Mutating a minibinder against XisI

The target is the XisI protein from Bacteroidota: MDSKVNTYRTLITELLTQYANAPAIFIGDDQVEEQLIIDAERDHYQILTIGWENGKRVYYPVFHLDIKNGKIWVQEDATDFDIVGELERRGVSKDDIVLAFHAPYKRPYTGYAVA

The starting minibinder is: MSEEQKKIVEKYTKLALELAVEHFGDKEGIKLIEVTPSVVKDENGEEKVVSLNVLFTYKGKEYQVLVDISSSVQRAKLLPAPGNQ

Computed backbone of the complex, before any changes:
Amino acid sequence: MDSKVNTYRTLITELLTQYANAPAIFIGDDQVEEQLIIDAERDHYQILTIGWENGKRVYYPVFHLDIKNGKIWVQEDATDFDIVGELERRGVSKDDIVLAFHAPYKRPYTGYAVA
Amino acid sequence: MSEEQKKIVEKYTKLALELAVEHFGDKEGIKLIEVTPSVVKDENGEEKVVSLNVLFTYKGKEYQVLVDISSSVQRAKLLPAPGNQ
């Protein structure tokens, strides 16, 4: 088992758990929650916002990260929380981070991995 | 920035600091450092505030409140400041 990949699993789980447990106010909401979803077996990690606001359905990912081929793929980052910067500060090389919310042709210009 | 958008910034800065006061239980220990709004232009070319980063200190450590105003669910979250381990 790749110890680097196990380290990434731990880091992602810790960061997403920190965000999910952070003190919060939901402004103007009727029934909205965040769900932390950790699938370490298949390496899919999400926070979802789910519920109802003023009669309208709320259902969207806040974060979605995968581990693929030894790298962290950031599929969704819908906040001003700098999760990519937090990964780097904790020792993840830019060469191991893919900004997957960018189309593949844009990725060479980001300074991060293309795949 | 319009007077309406300035009032929005003031309103949500107050909410962010109230979250911090509730969390720490100590109003006097919280020192505001900076409020950084993010803006976009609407269809009429007018600036609309979509988020705030409210940076403050408590007992010598830096924290941020991230306020999302524009999404389907408006929220504020209290987190350590970047690089604050």
């Amino acid at each position: 088992m790749d110890s680097k990949v196990n380290t990434y699993r731990t880091l992602i789980t810790e960061l997403l758990t920190q965000y999910a447990n952070a003190p919060a106010i939901f402004i103007g909401d009727d029934q909205v929650e965040e769900q932390l979803i950790i699938d370490a077996e298949r390496d899919h990690y999400q926070i979802l916002t789910i519920g109802w606001e003023n009669g309208k359905r709320v259902y969207y990912p806040v974060f979605h990260l995968d581990i693929k081929n030894g790298k962290i793929w950031v599929q969704e980052d819908a906040t001003d929380f700098d999760i990519v910067g937090e990964l780097e500060r904790r020792g993840v090389s830019k060469d191991d981070i893919v900004l997957a919310f960018h189309a593949p042709y844009k990725r060479p210009y980001t300074g991060y991995a293309v795949a | 920035m319009s007077e309406e958008q300035k009032k929005i910034v003031e309103k949500y800065t107050k909410l962010a600091l109230e979250l911090a006061v509730e969390h720490f239980g100590d109003k006097e220990g919280i020192k505001l450092i900076e409020v950084t709004p993010s803006v976009v232009k609407d269809e009429n070319g007018e600036e609309k505030v979509v988020s705030l980063n409210v940076l403050f200190t408590y007992k010598g450590k830096e924290y941020q409140v991230l306020v999302d105003i524009s999404s389907s669910v408006q929220r504020a979250k209290l987190l350590p400041a970047p690089g604050n381990q």

All structures and binding outcomes here come from computation, not experiment.

Design 1. L19F, V73Q, A76F and A81G give a predicted gain over the start. On binder strand 4, Phe76 keeps its backbone hydrogen bond to target Ile25 and adds packing against it, plausibly burying more hydrophobic surface. Loop residue Gln73 gives up some of valine's packing, but binder residues 71 to 73 now hydrogen-bond to target Glu53 and Asn54. No mutation can be credited alone, and all four carry forward as the parent.

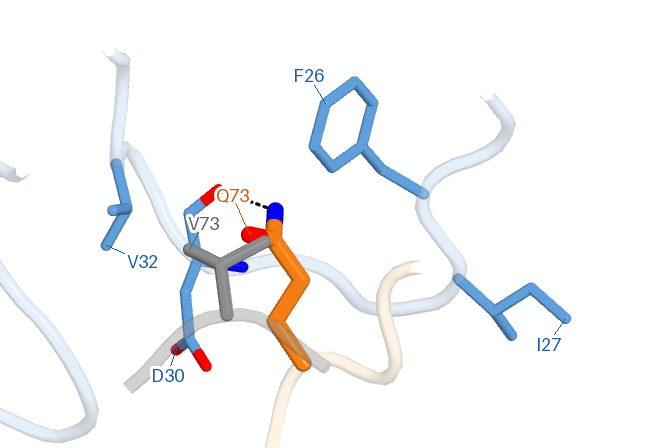
V73Q near target Phe26, Ile27 and Val32, with the old binder overlaid on the new pose (old side chain gray, new orange, target blue). Only one of the repeated predictions is pictured each time, with dashes for its possible hydrogen bonds; the discussion ignores those that don't recur across predictions.

Design 2. L52F, L79I, P80L and P82L bring a predicted loss. The parent's Leu79, on strand 4, nestles among target Gln18, Tyr19, Ala22 and Phe81, whereas isoleucine reaches only Tyr19. Its branching near the backbone may fit poorly, and new packing by binder Leu82 does not rescue the design.

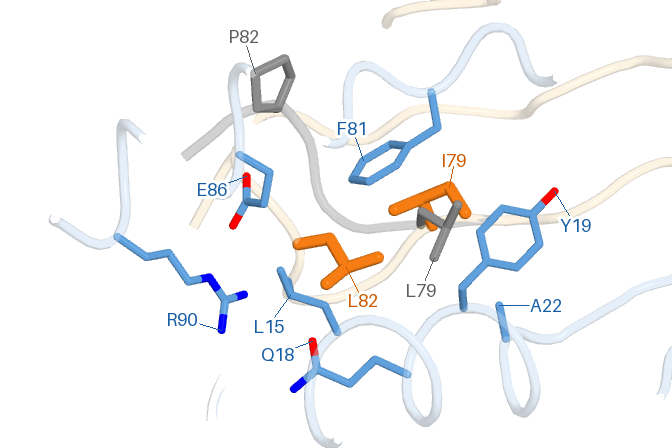
L79I and P82L with target Leu15, Gln18, Tyr19 and Phe81.

Design 3. S51R, N53K and N84S yield a predicted gain. On binder strand 2, Arg51 replaces serine's hydrogen bond to target Asp80 with a salt bridge, and Lys53 lies against the same aspartate. Positive charge around this acidic residue is the likely benefit. This design becomes the parent.

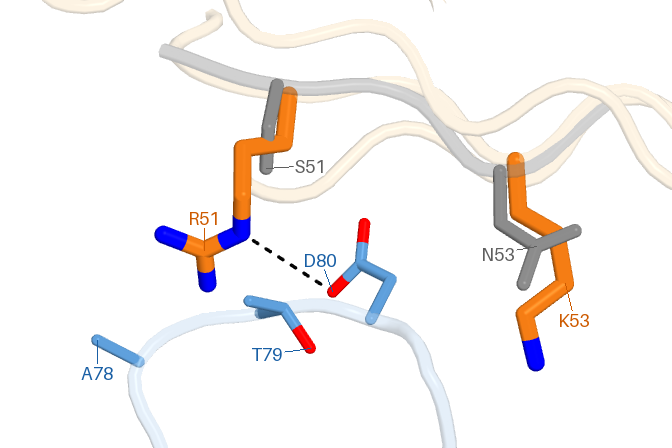
S51R and N53K beside target Ala78, Thr79 and Asp80.

Design 4. L52A, L66I and K77R leave predicted binding about level. Binder Ile66 still rests on target Asp80 and Phe81, while Arg77 preserves lysine's bonds to target Glu34 and the Tyr19 backbone. Arginine's added packing brings no net benefit, and the parent stays.

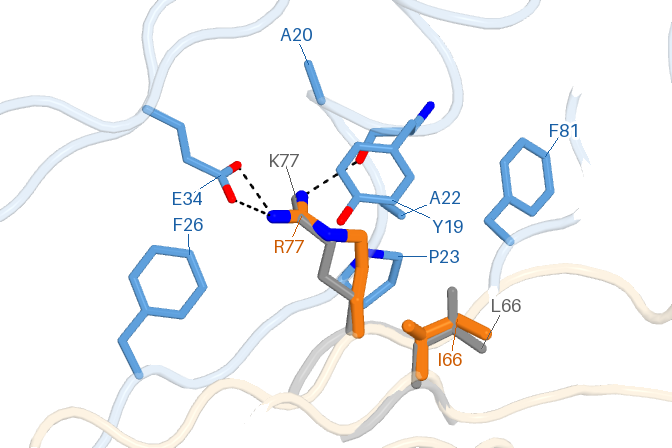
K77R and L66I with target Tyr19, Ala22, Glu34 and Phe81.

Design 5. With H23N, S38V, Q73G and G83S, the prediction is essentially unchanged. The binder loses hydrogen bonds from position 38 to target Asp80 and from loop 71 to 73 to target Glu53 and Asn54, while Ser83 adds bonds to target Glu86 and Arg89. Either these changes cancel or the lost bonds matter little. The parent is kept.

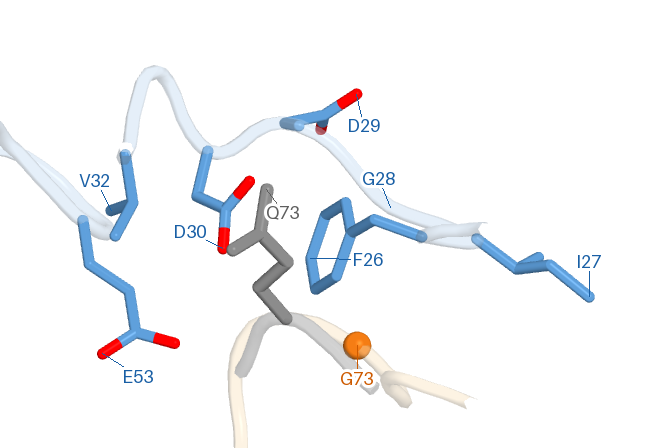
Q73G near target Phe26, Ile27, Gly28 and Glu53.

Design 6. Q64I, R75N and L79Y produce a large predicted loss. Binder Asn75 lacks arginine's hydrogen bond to target Tyr60, and Tyr79 misses target Ala22. The binder's Pro80 and Gly83 also lose their contacts, suggesting that the bulky ring displaces the end of the strand.

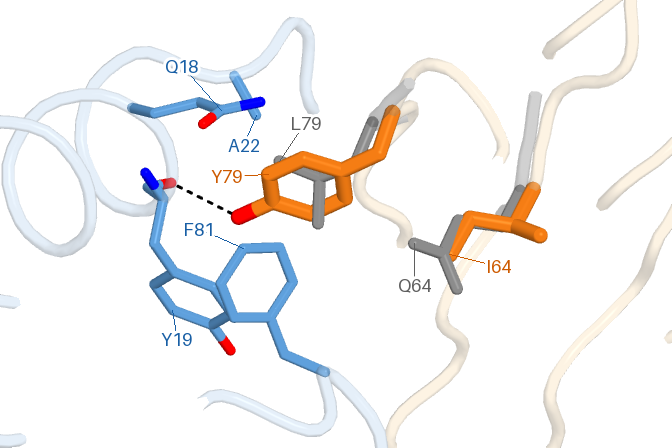
L79Y and Q64I with target Gln18, Tyr19, Ala22 and Phe81.

Design 7. F19L, F76V and L79R also give a large predicted loss. The complex cannot be modelled reliably, so the new contacts are unknown. Putting a charge into the largely hydrophobic site of binder Leu79 is one plausible cause.

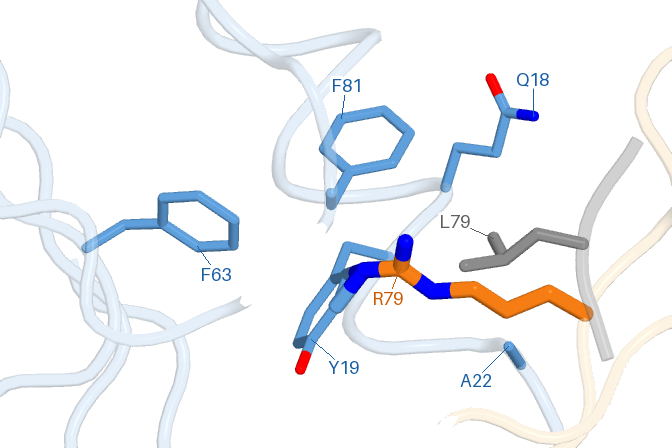
L79R with target Tyr19, Ala22, Phe63 and Phe81.

Design 8. For F19Y, R51P and L66F, the predicted loss is large, and no dependable binding geometry emerges. Proline at binder position 51 cannot form the salt bridge to target Asp80 and may distort strand 2. The effects of enlarging helix residue 19 and strand residue 66 cannot be separated from this.

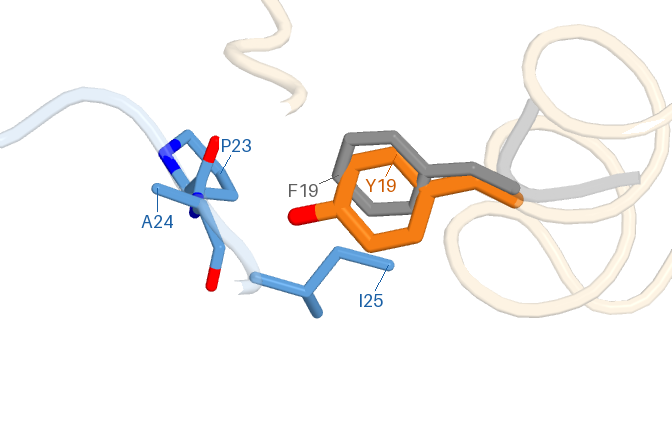
F19Y beside target Pro23, Ala24 and Ile25.

Design 9. L52S, K53A and L79Y lead to a large predicted loss. Binder Ala53 no longer reaches target Asp80, and both Tyr79 and Pro80 lack the parent's packing on target Gln18. As in design 6, tyrosine seems too big for leucine's place.

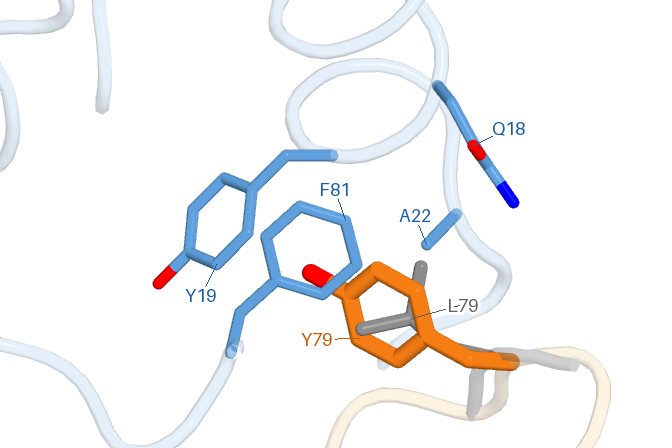
L79Y among target Gln18, Tyr19, Ala22 and Phe81.

Design 10. S38I, R51G and Q73K incur a large predicted loss. Binder Gly51 forfeits the salt bridge to target Asp80, and Lys73 retains only a backbone bond to target Glu53. Since positions 38 and 73 change without net cost in design 5, suspicion falls mainly on removing Arg51.

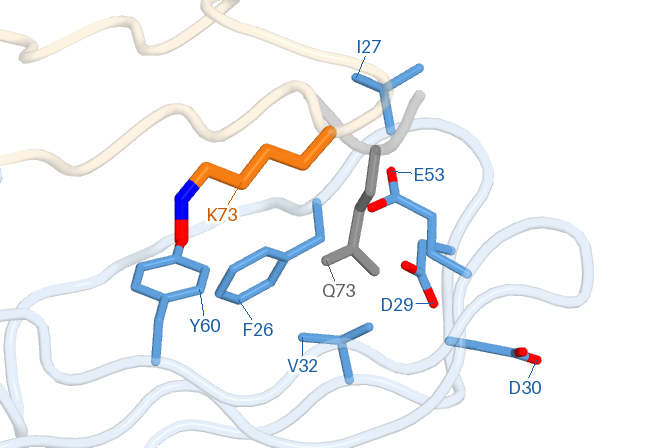
Q73K near target Phe26, Asp29 and Glu53.

Design 11. L52F, Q74S and R75E result in a predicted loss. Binder Ser74 maintains the backbone pairing with target Ile27. Glu75, however, loses the bond to target Tyr60 and brings negative charge close to target Glu34, so repulsion probably contributes.

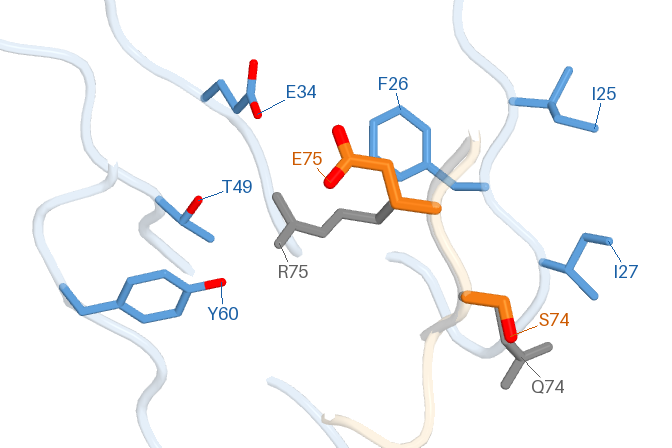
R75E and Q74S with target Phe26, Ile27, Glu34 and Tyr60.

Design 12. Combining S38A, S72G, F76M and L79A causes a large predicted loss. Binder Met76 covers the same target isoleucines as phenylalanine, but Ala79 touches only target Phe81, probably leaving a gap. Removing the serine hydroxyls also costs hydrogen bonds to target Asp80, Glu53 and Asn54.

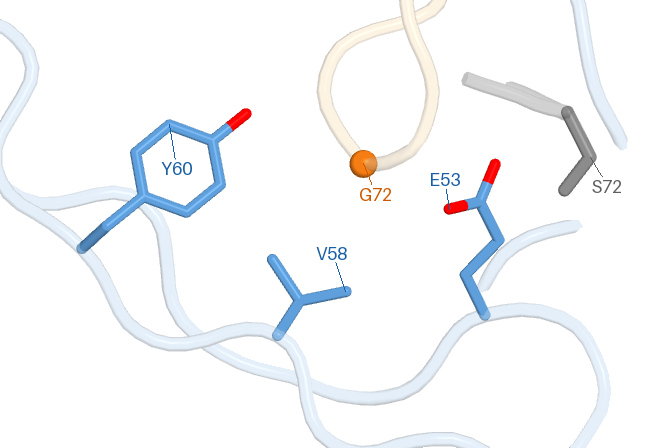
S72G near target Glu53, Val58 and Tyr60, with the old binder overlaid on the new pose.

Design 13. L52I, Q64F, S72Y and P82I register a large predicted loss. Binder Tyr72 trades side-chain hydrogen bonds for packing on target Glu53 and Asn54, and Gly83 loses its bond to target Glu86. Binder Phe64 and Ile82 actually gain packing, so the contacts do not readily explain so large a drop.

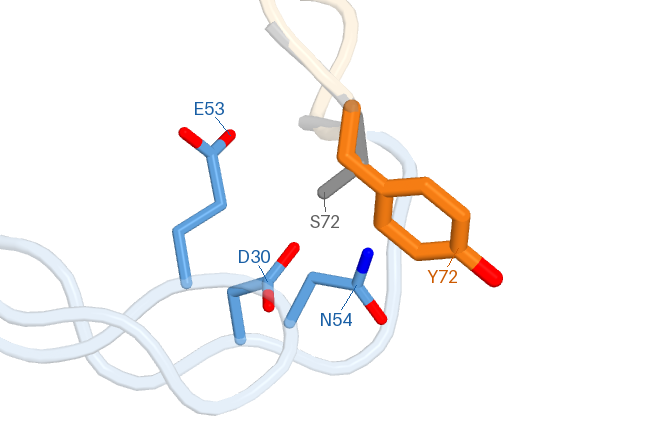
S72Y beside target Asp30, Glu53 and Asn54.

Design 14. R51H, R75K and F76K amount to a predicted loss. Binder His51 offers target Asp80 a hydrogen bond instead of a salt bridge, while Lys76 leaves target Ile27 and puts a charge beside hydrophobic Ile25. These costs may outweigh the new salt bridge from binder Lys75 to target Glu34.

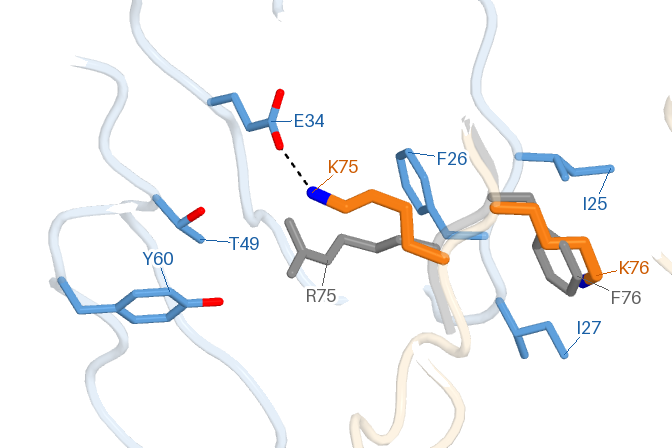
R75K and F76K with target Ile25, Ile27, Glu34 and Tyr60.

Design 15. From F76Y, L78F, P80A and G83D comes a large predicted loss. Both new binder aromatics preserve the strand pairing, but Ala80 loses target Gln18 and Asp83 loses target Glu86. Aspartate may be repelled by that glutamate, or lack the backbone freedom of glycine.

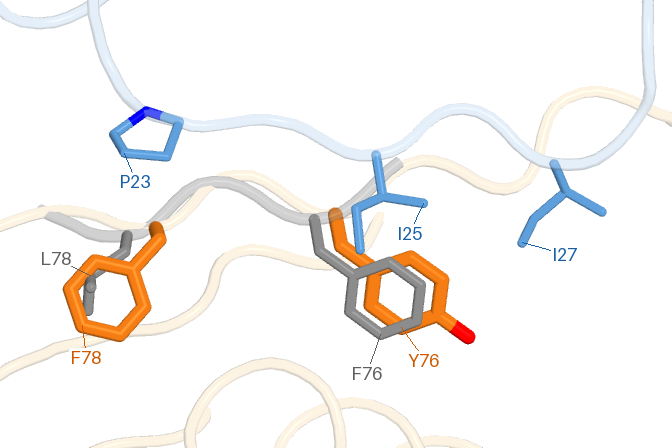
F76Y and L78F along target Pro23, Ile25 and Ile27.

Design 16. F19L, Q64E, L78Y and L79Q show a large predicted loss, with no trustworthy model of the complex. Polar glutamine may suit the site of binder Leu79 poorly. Every design replacing that leucine fares worse, though always alongside other mutations.

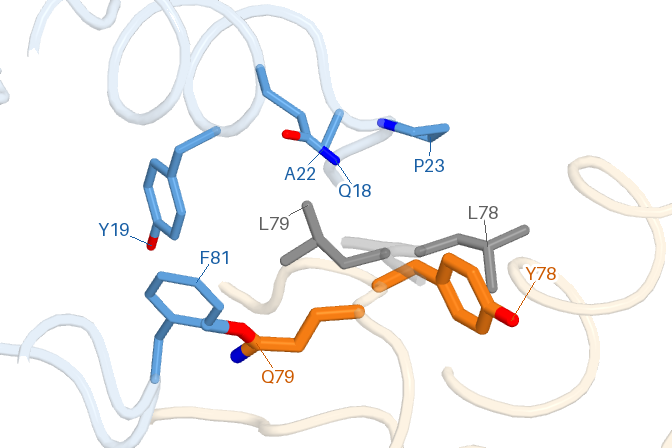
L79Q and L78Y with target Tyr19, Ala22, Pro23 and Phe81.

The best overall is design 3, a large predicted gain over the start with a confidently modelled interface. It carries L19F, S51R, N53K, V73Q, A76F, A81G and N84S: MSEEQKKIVEKYTKLALEFAVEHFGDKEGIKLIEVTPSVVKDENGEEKVVRLKVLFTYKGKEYQVLVDISSSQQRFKLLPGPGSQ

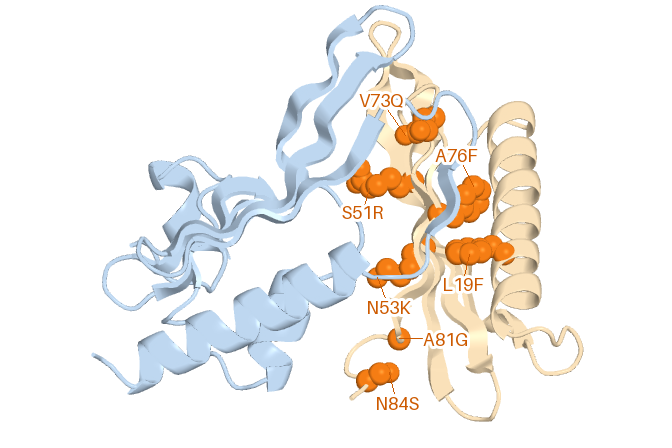
The final complex, with the target pale blue, the binder pale orange and side chains that differ from the start as orange spheres.

Against this target, the predictions favor a binder strand whose residues 74, 76 and 78 pair through the backbone with target Ile27, Ile25 and Pro23. Phenylalanines at binder positions 19 and 76 cover this hydrophobic stretch, and leucine at 79 fits between target Gln18, Tyr19, Ala22 and Phe81. They also favor basic binder side chains: Arg51 and Lys53 at target Asp80, lysine or arginine at 77 near target Glu34, and Arg75 reaching target Tyr60. Hydrogen bonds from binder loop 71 to 73 appear more negotiable.

Because the mutations come in groups, each preference is an inference. The predictions argue against changing the size, shape or polarity of binder Leu79, removing the positive charge at 51, placing a charge at 76, or putting acidic residues at 75 or 83, near the target's glutamates.